# Designing a minibinder against a putative pterin-4-alpha-carbinolamine dehydratase

A phenylalanine on a target helix presents its ring to the binder, with aliphatic and charged side chains nearby and a strand alongside. This site belongs to a putative pterin-4-alpha-carbinolamine dehydratase, and the binder is a three-helix protein of 65 residues.

Target sequence: MKKLTQTELEASIVQLSGWKIVNDKLNKKFKFKDFVEAFGFMTKVAIISEKMDHHPELFNVYNNVVIDLTTHDAGGISNLDVELAKKIDGL

Starting binder: MSELDEAVRELAKAFDEFFRNGGKFDEKKFEKALEKLKKILGEDFDDFLERLFKWAFEGFKRFRS

Computed backbone of the complex, before any changes:
């Protein structure tokens, strides 16, 4: 686990799909057809997160999900946050 | 559809039915979906379930307010 430098973070964001920096965290917003689709997505995110032992901040309202990724022990965005973002993009 | 995808979808349907039908849902399908997920997740299952339900219940509280 390593906090990313600004250069490393910029390079990592280029490899991601639709993630941006908001309040010093990796942020992406998702909108689904309905709650069933959003819940299915959240379930898969939870499964990945438990297998990695690395957990997102997640906000949900009906068909909308907002994910923020940061690593408290690193004091910022780490390589684990980018890894989780990539796995989420693969869903 | 994989066993994981099927279990995830059945769990989502049960949760949606619970909120739309005044707490009524197919308990047998719900329990079977949870059993499949527990088999897949092993020792991670309890923490997974707590986290997922926290996200979904907080989401519904916001939606209803």
């Amino acid at each position: 686990m390593k906090k990313l430098t600004q250069t490393e973070l910029e390079a990592s964001i280029v490899q991601l799909s639709g993630w941006k920096i908001v309040n010093d965290k990796l942020n992406k917003k998702f909108k689904f057809k309905d709650f069933v689709e959003a819940f299915g997505f959240m379930t898969k995110v939870a499964i990945i997160s438990e297998k990695m032992d690395h957990h997102p901040e997640l906000f949900n309202v009906y068909n909308n999900v907002v994910i923020d990724l940061t690593t408290h022990d690193a004091g910022g965005i780490s390589n684990l946050d980018v890894e989780l973002a990539k796995k989420i993009d693969g869903l | 559809m994989s066993e994981l995808d099927e279990a995830v979808r059945e769990l989502a349907k049960a949760f949606d039915e619970f909120f739309r039908n005044g707490g009524k849902f197919d308990e047998k399908k719900f329990e079977k979906a949870l059993e499949k997920l527990k088999k897949i997740l092993g020792e991670d299952f309890d923490d997974f379930l707590e986290r997922l339900f926290k996200w979904a219940f907080e989401g519904f509280k916001r939606f209803r307010s």

Every structure and effect on binding here is a computer prediction, and none has been measured. Each mutant makes one substitution in the incumbent, the best binder so far, and is judged against it.

## The aromatic contacts

Problem: What does F63W do near the end of binder helix 3?

Solution: It is predicted to stabilize the complex. The phenylalanine touches target V61 and Y62, while tryptophan keeps only Y62, which its broader ring may cover better. Binder F19 also replaces binder F60 against target F35. F63W enters the incumbent.

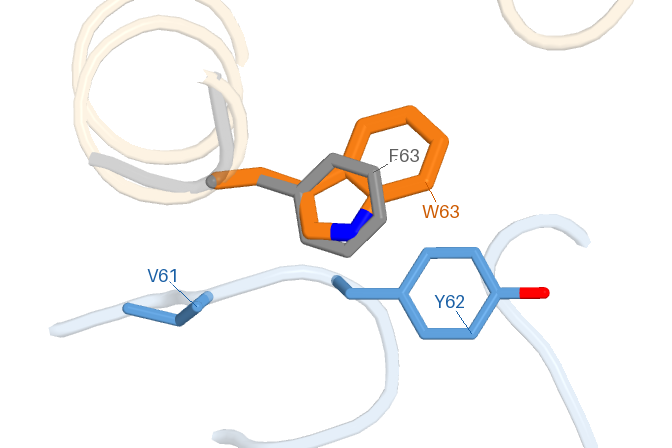
F63W in close-up, with the old side chain gray, the new one orange, and target V61 and Y62 blue. In every panel, a dashed line is a polar contact in that particular model; the discussion ignores those that don't recur across predictions.

Problem: How does F48Y fare in helix 3?

Solution: The mutant is computed to be strongly unfavorable. F48 rests against target T43, A46 and I47, but with tyrosine the binder cannot be placed reliably. This largely nonpolar patch may offer a hydroxyl neither room nor a partner.

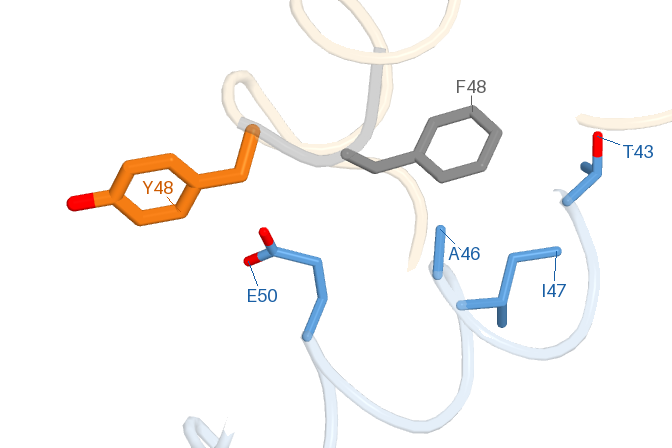
F48Y beside target T43, A46, I47 and E50.

Problem: What follows from F15L in helix 1?

Solution: The substitution is predicted to destabilize the complex. Leucine still reaches target F35 and F39, and binder F53 gains contact with F39. A flat ring probably fits these aromatic neighbors better than a smaller, branched side chain.

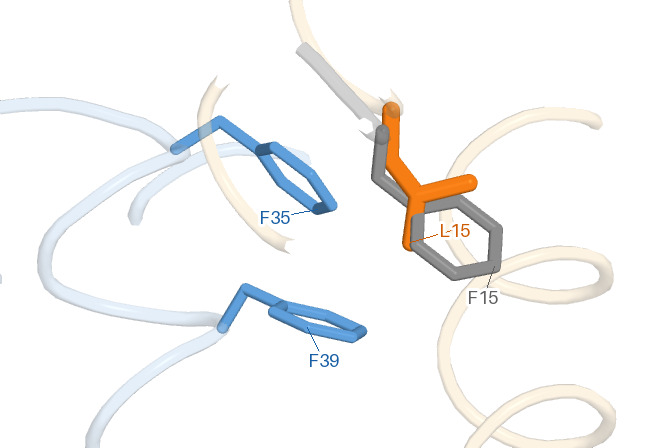
F15L with target F35 and F39.

## Around target I47 and E50

Problem: What is the effect of L41G in helix 2?

Solution: It is computed to be highly unfavorable. L41 leans on target I47, and the glycine mutant has no dependable docking arrangement. Glycine removes a hydrophobic contact and may also loosen the helix.

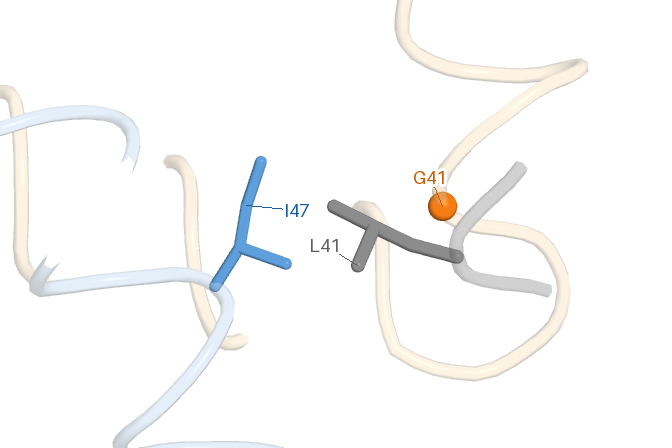
L41G next to target I47.

Problem: Binder D44, in helix 3, sits against target E50. What does D44W do?

Solution: D44W is predicted to destabilize the complex. Tryptophan removes an acid-acid pairing, keeps the E50 contact and adds target K51, so the contacts do not explain the loss.

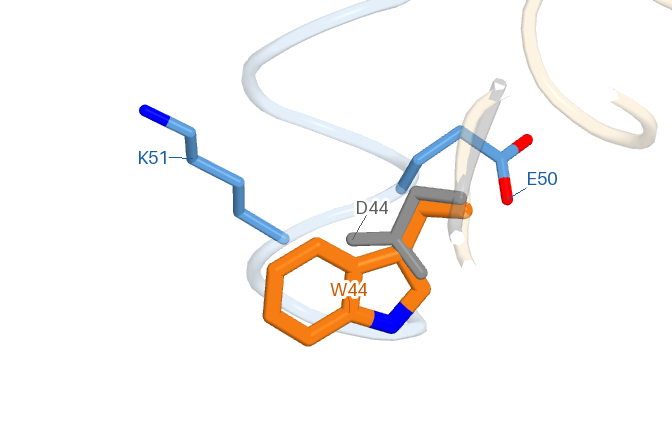
D44W alongside target E50 and K51.

Problem: How does helix 2 respond to L37F?

Solution: The prediction is a sharply destabilized complex. Leucine has no consistent target contact, whereas phenylalanine reaches target T43 and I47. The ring may crowd a surface that binder F48 already occupies.

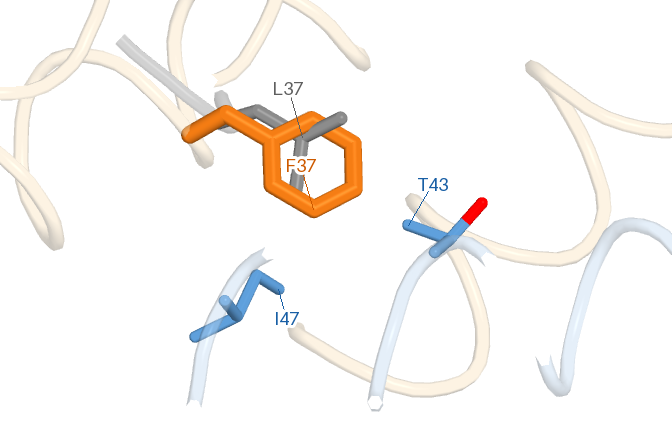
L37F near target T43 and I47.

Problem: What happens with R51T in helix 3?

Solution: This mutant is computed to be favorable. Arginine forms a salt bridge with target E50 and lies against target H55, hydrogen-bonding to it. Threonine retains only a hydrogen bond to E50. The contacts alone do not explain the gain, though a short side chain has less flexibility to lose on binding. R51T is carried forward.

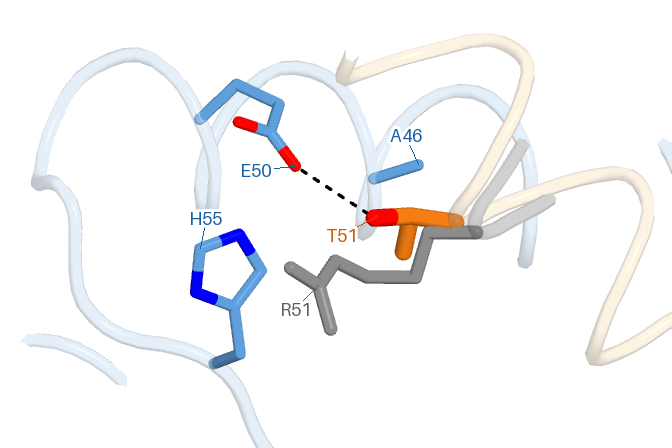
R51T with target A46, E50 and H55.

## Along the target helix

Problem: What does F15Y do in helix 1?

Solution: It is predicted to destabilize the complex greatly. In this incumbent, F15 touches only target F39. Tyrosine also reaches target F35, but binder F19 loses that contact, while binder F53 meets F39. Taken with F15L, this suggests a position that needs a ring without a polar tip.

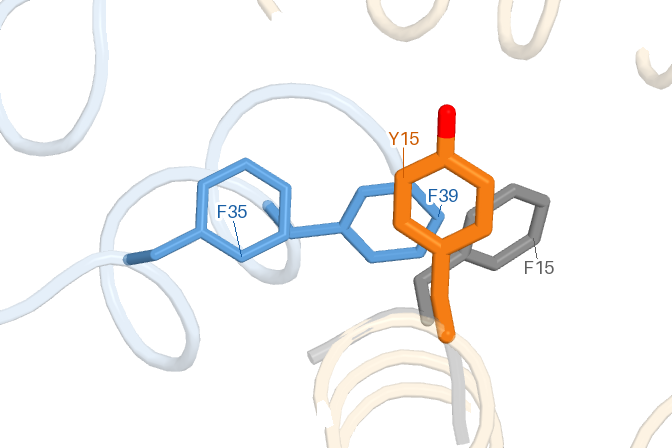
F15Y against target F35 and F39.

Problem: How does V8D play out in helix 1?

Solution: V8D is computed to be very unfavorable. Valine nestles against target G40, T43 and K44, while aspartate keeps only T43 and several other contacts rearrange. Stripping water from a carboxylate in such close quarters is probably costly.

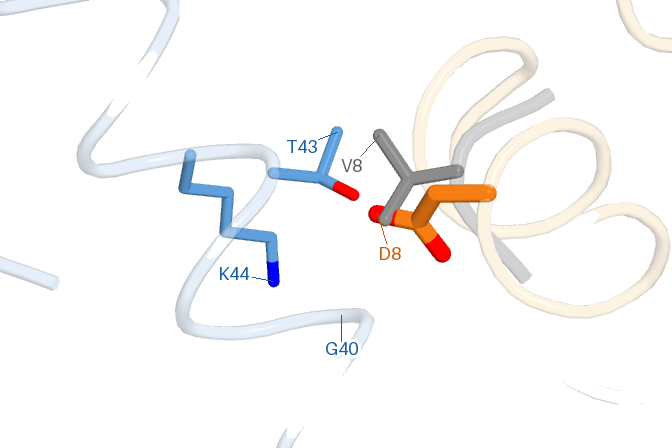
V8D facing target G40, T43 and K44.

Problem: What does F48Y do now that binder position 51 is threonine?

Solution: Again it is predicted to destabilize the complex severely. The phenylalanine still covers target T43, A46 and I47, and the tyrosine mutant again has no trustworthy placement. Shortening the nearby arginine does not appear to make room for the hydroxyl.

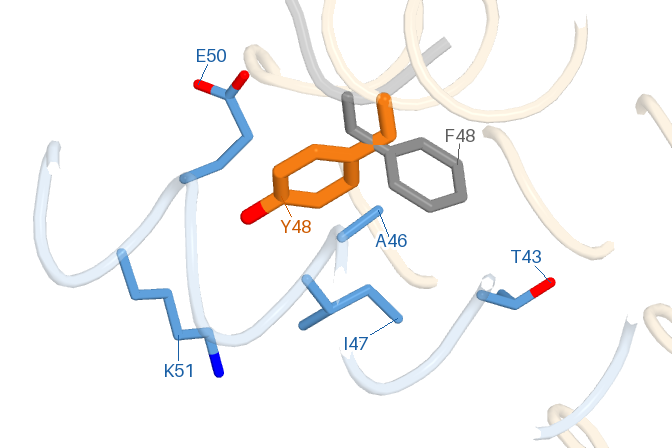
F48Y among target T43, A46, I47, E50 and K51.

## The strand edge and the helical face

Problem: What comes of G59Y in helix 3?

Solution: The computed effect is strongly unfavorable. Glycine only grazes target N60 and V61, and with tyrosine the binding arrangement becomes uncertain. The gap is probably too narrow for a ring.

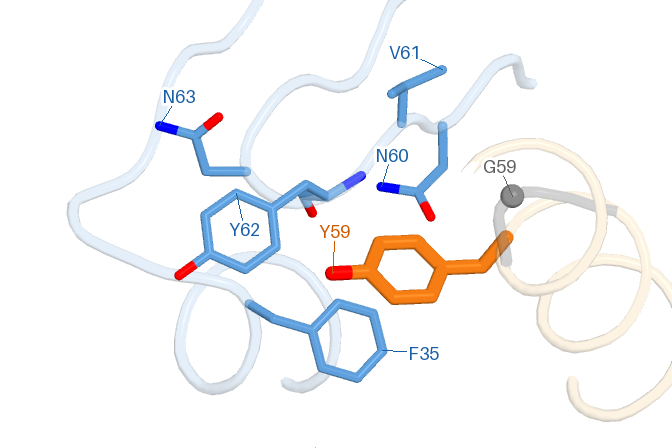
G59Y laid onto the earlier design's pose, with target F35, N60, V61, Y62 and N63.

Problem: What about L4H, at the start of helix 1?

Solution: A large destabilization is predicted. Both side chains merely brush target I47, so the contacts leave this unexplained. Histidine's greater polarity and weaker preference for helices may affect the binder itself.

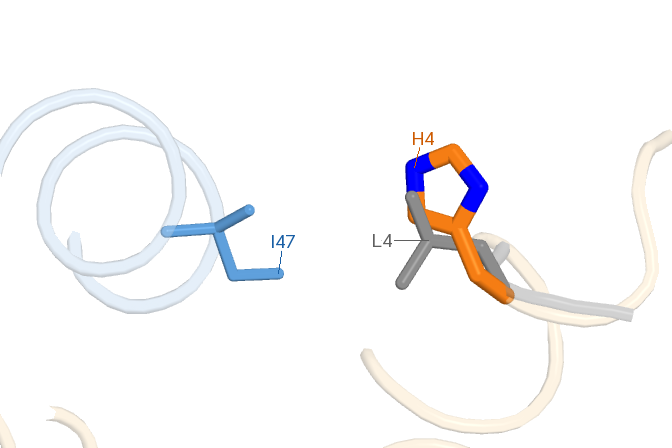
L4H near target I47.

Problem: How does R62A fare in helix 3?

Solution: It is computed to be highly unfavorable. Arginine lies along target F59 and V61 and hydrogen-bonds to the backbone of target N60. Alanine loses that bond and scarcely reaches the other residues, and a new contact between binder L4 and target I47 does not compensate. The position seems to need both length and a polar tip.

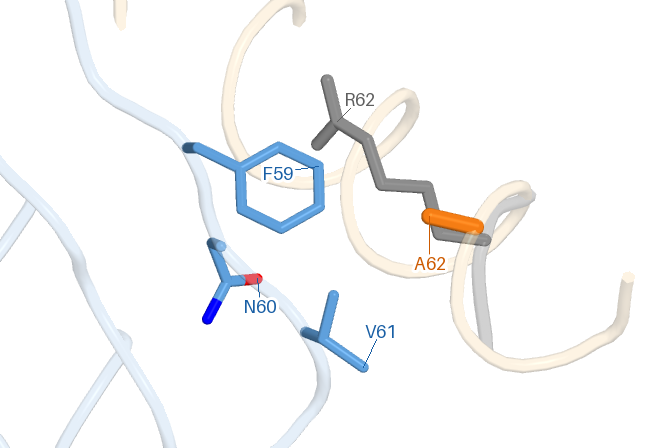
R62A beside target F59, N60 and V61.

Problem: What does L11R do in helix 1?

Solution: L11R is predicted to destabilize the complex severely. Leucine touches target F39, while the arginine mutant yields no reliable bound structure. A long, charged side chain likely disrupts the nonpolar cluster around that ring.

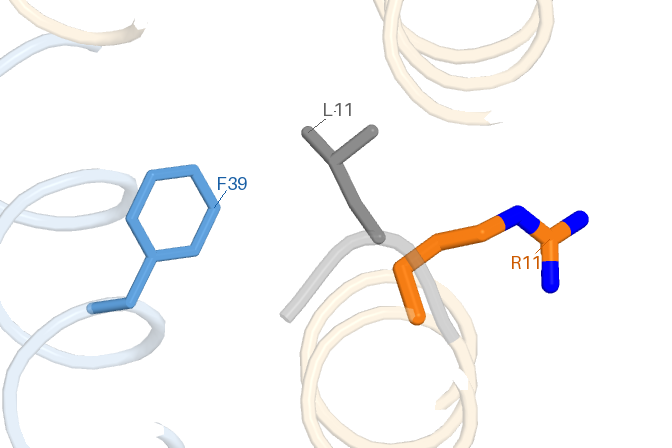
L11R with target F39.

Problem: What is the result of L52A in helix 3?

Solution: The mutant is computed to be very unfavorable. Leucine sits against target F39, M42 and T43, whereas alanine only skims F39, T43 and A46. Binder D47 and T51 gain contacts nearby, but a cavity probably remains where the leucine was.

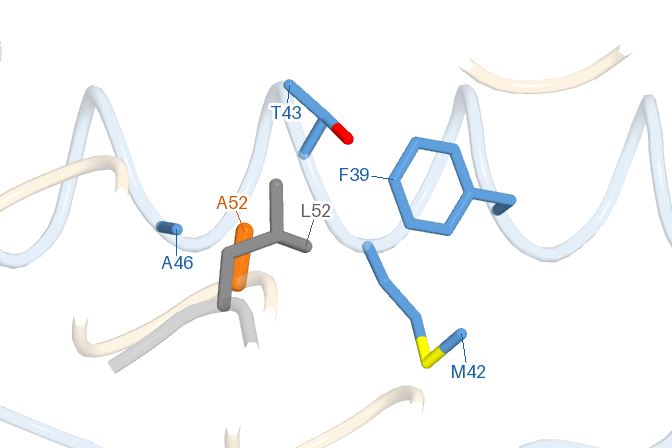
L52A among target F39, M42, T43 and A46.

## Target N60 and V36

Problem: What happens with G59S in helix 3?

Solution: It is predicted to stabilize the complex. Where glycine hardly meets the strand, serine fits against target N60 and hydrogen-bonds to both its backbone and its side chain. Elsewhere, binder K13 gains target V36, while binder L11 and L52 lose target F39 and M42, respectively. Serine appears small enough for a gap that excludes tyrosine, and G59S joins the incumbent.

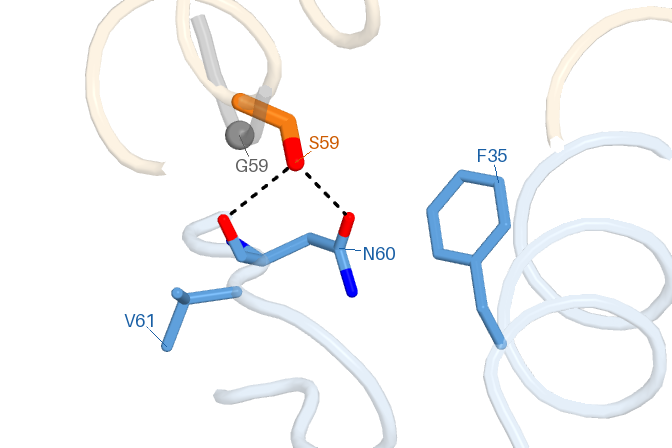
G59S with target F35, N60 and V61.

Problem: How does A12P affect helix 1?

Solution: The substitution is computed to be strongly unfavorable. Proline keeps alanine's contacts with target V36 and F39 and adds G40. However, the salt bridges from binder D5 to target K44 and from binder R9 to target E37 disappear. Proline cannot donate a backbone hydrogen bond, so it probably distorts the helix that carries them.

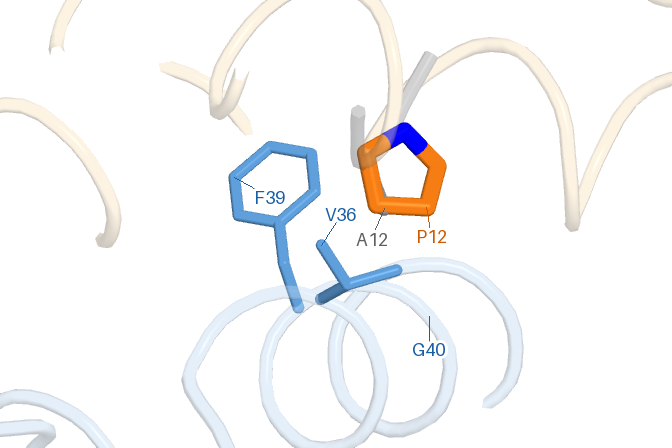
A12P against target V36, F39 and G40.

## The whole interface

The best design combines R51T+G59S+F63W. It is predicted to form a much more stable complex than the starting binder, with a confidently modelled interface.

Final binder: MSELDEAVRELAKAFDEFFRNGGKFDEKKFEKALEKLKKILGEDFDDFLETLFKWAFESFKRWRS

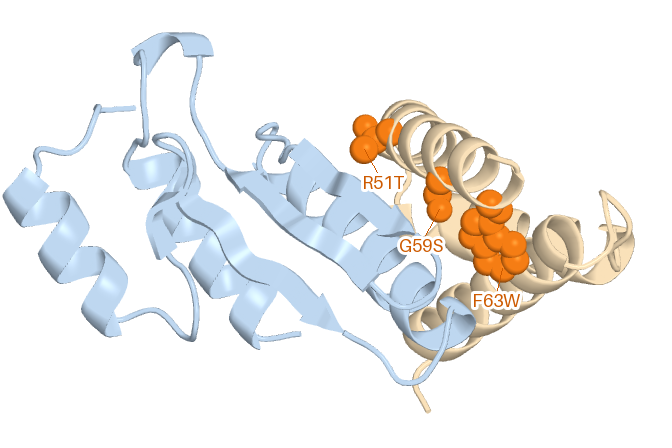
The final complex, with the target pale blue, the binder pale orange, and side chains that differ from the start as orange spheres.

## What this target wants

The predictions favor a close nonpolar fit along the target helix. Around target F39, that means phenylalanine at binder position 15, leucine at 52 and alanine at 12. Farther along, binder V8, L41 and F48 cover the stretch from target G40 to I47. Binder L4, L11 and L37 are best left as leucines despite their slight or inconsistent contacts. Binder W55 spans target M42, V45, A46, P56 and L58, although no mutant tests it.

At the strand, the predictions favor a small hydrogen-bonding residue at binder position 59, arginine at 62 and tryptophan at 63, against target Y62. Near target E50, threonine is preferred to arginine at binder position 51, and aspartate to tryptophan at 44. The salt bridges from binder D5 and R9 persist in the final design, though neither is tested alone.

The changes to avoid are charges or hydroxyls in the nonpolar patch, smaller replacements for its large side chains, rings at binder positions 37 and 59, and proline within helix 1. Extra contacts alone are a poor guide to predicted stability.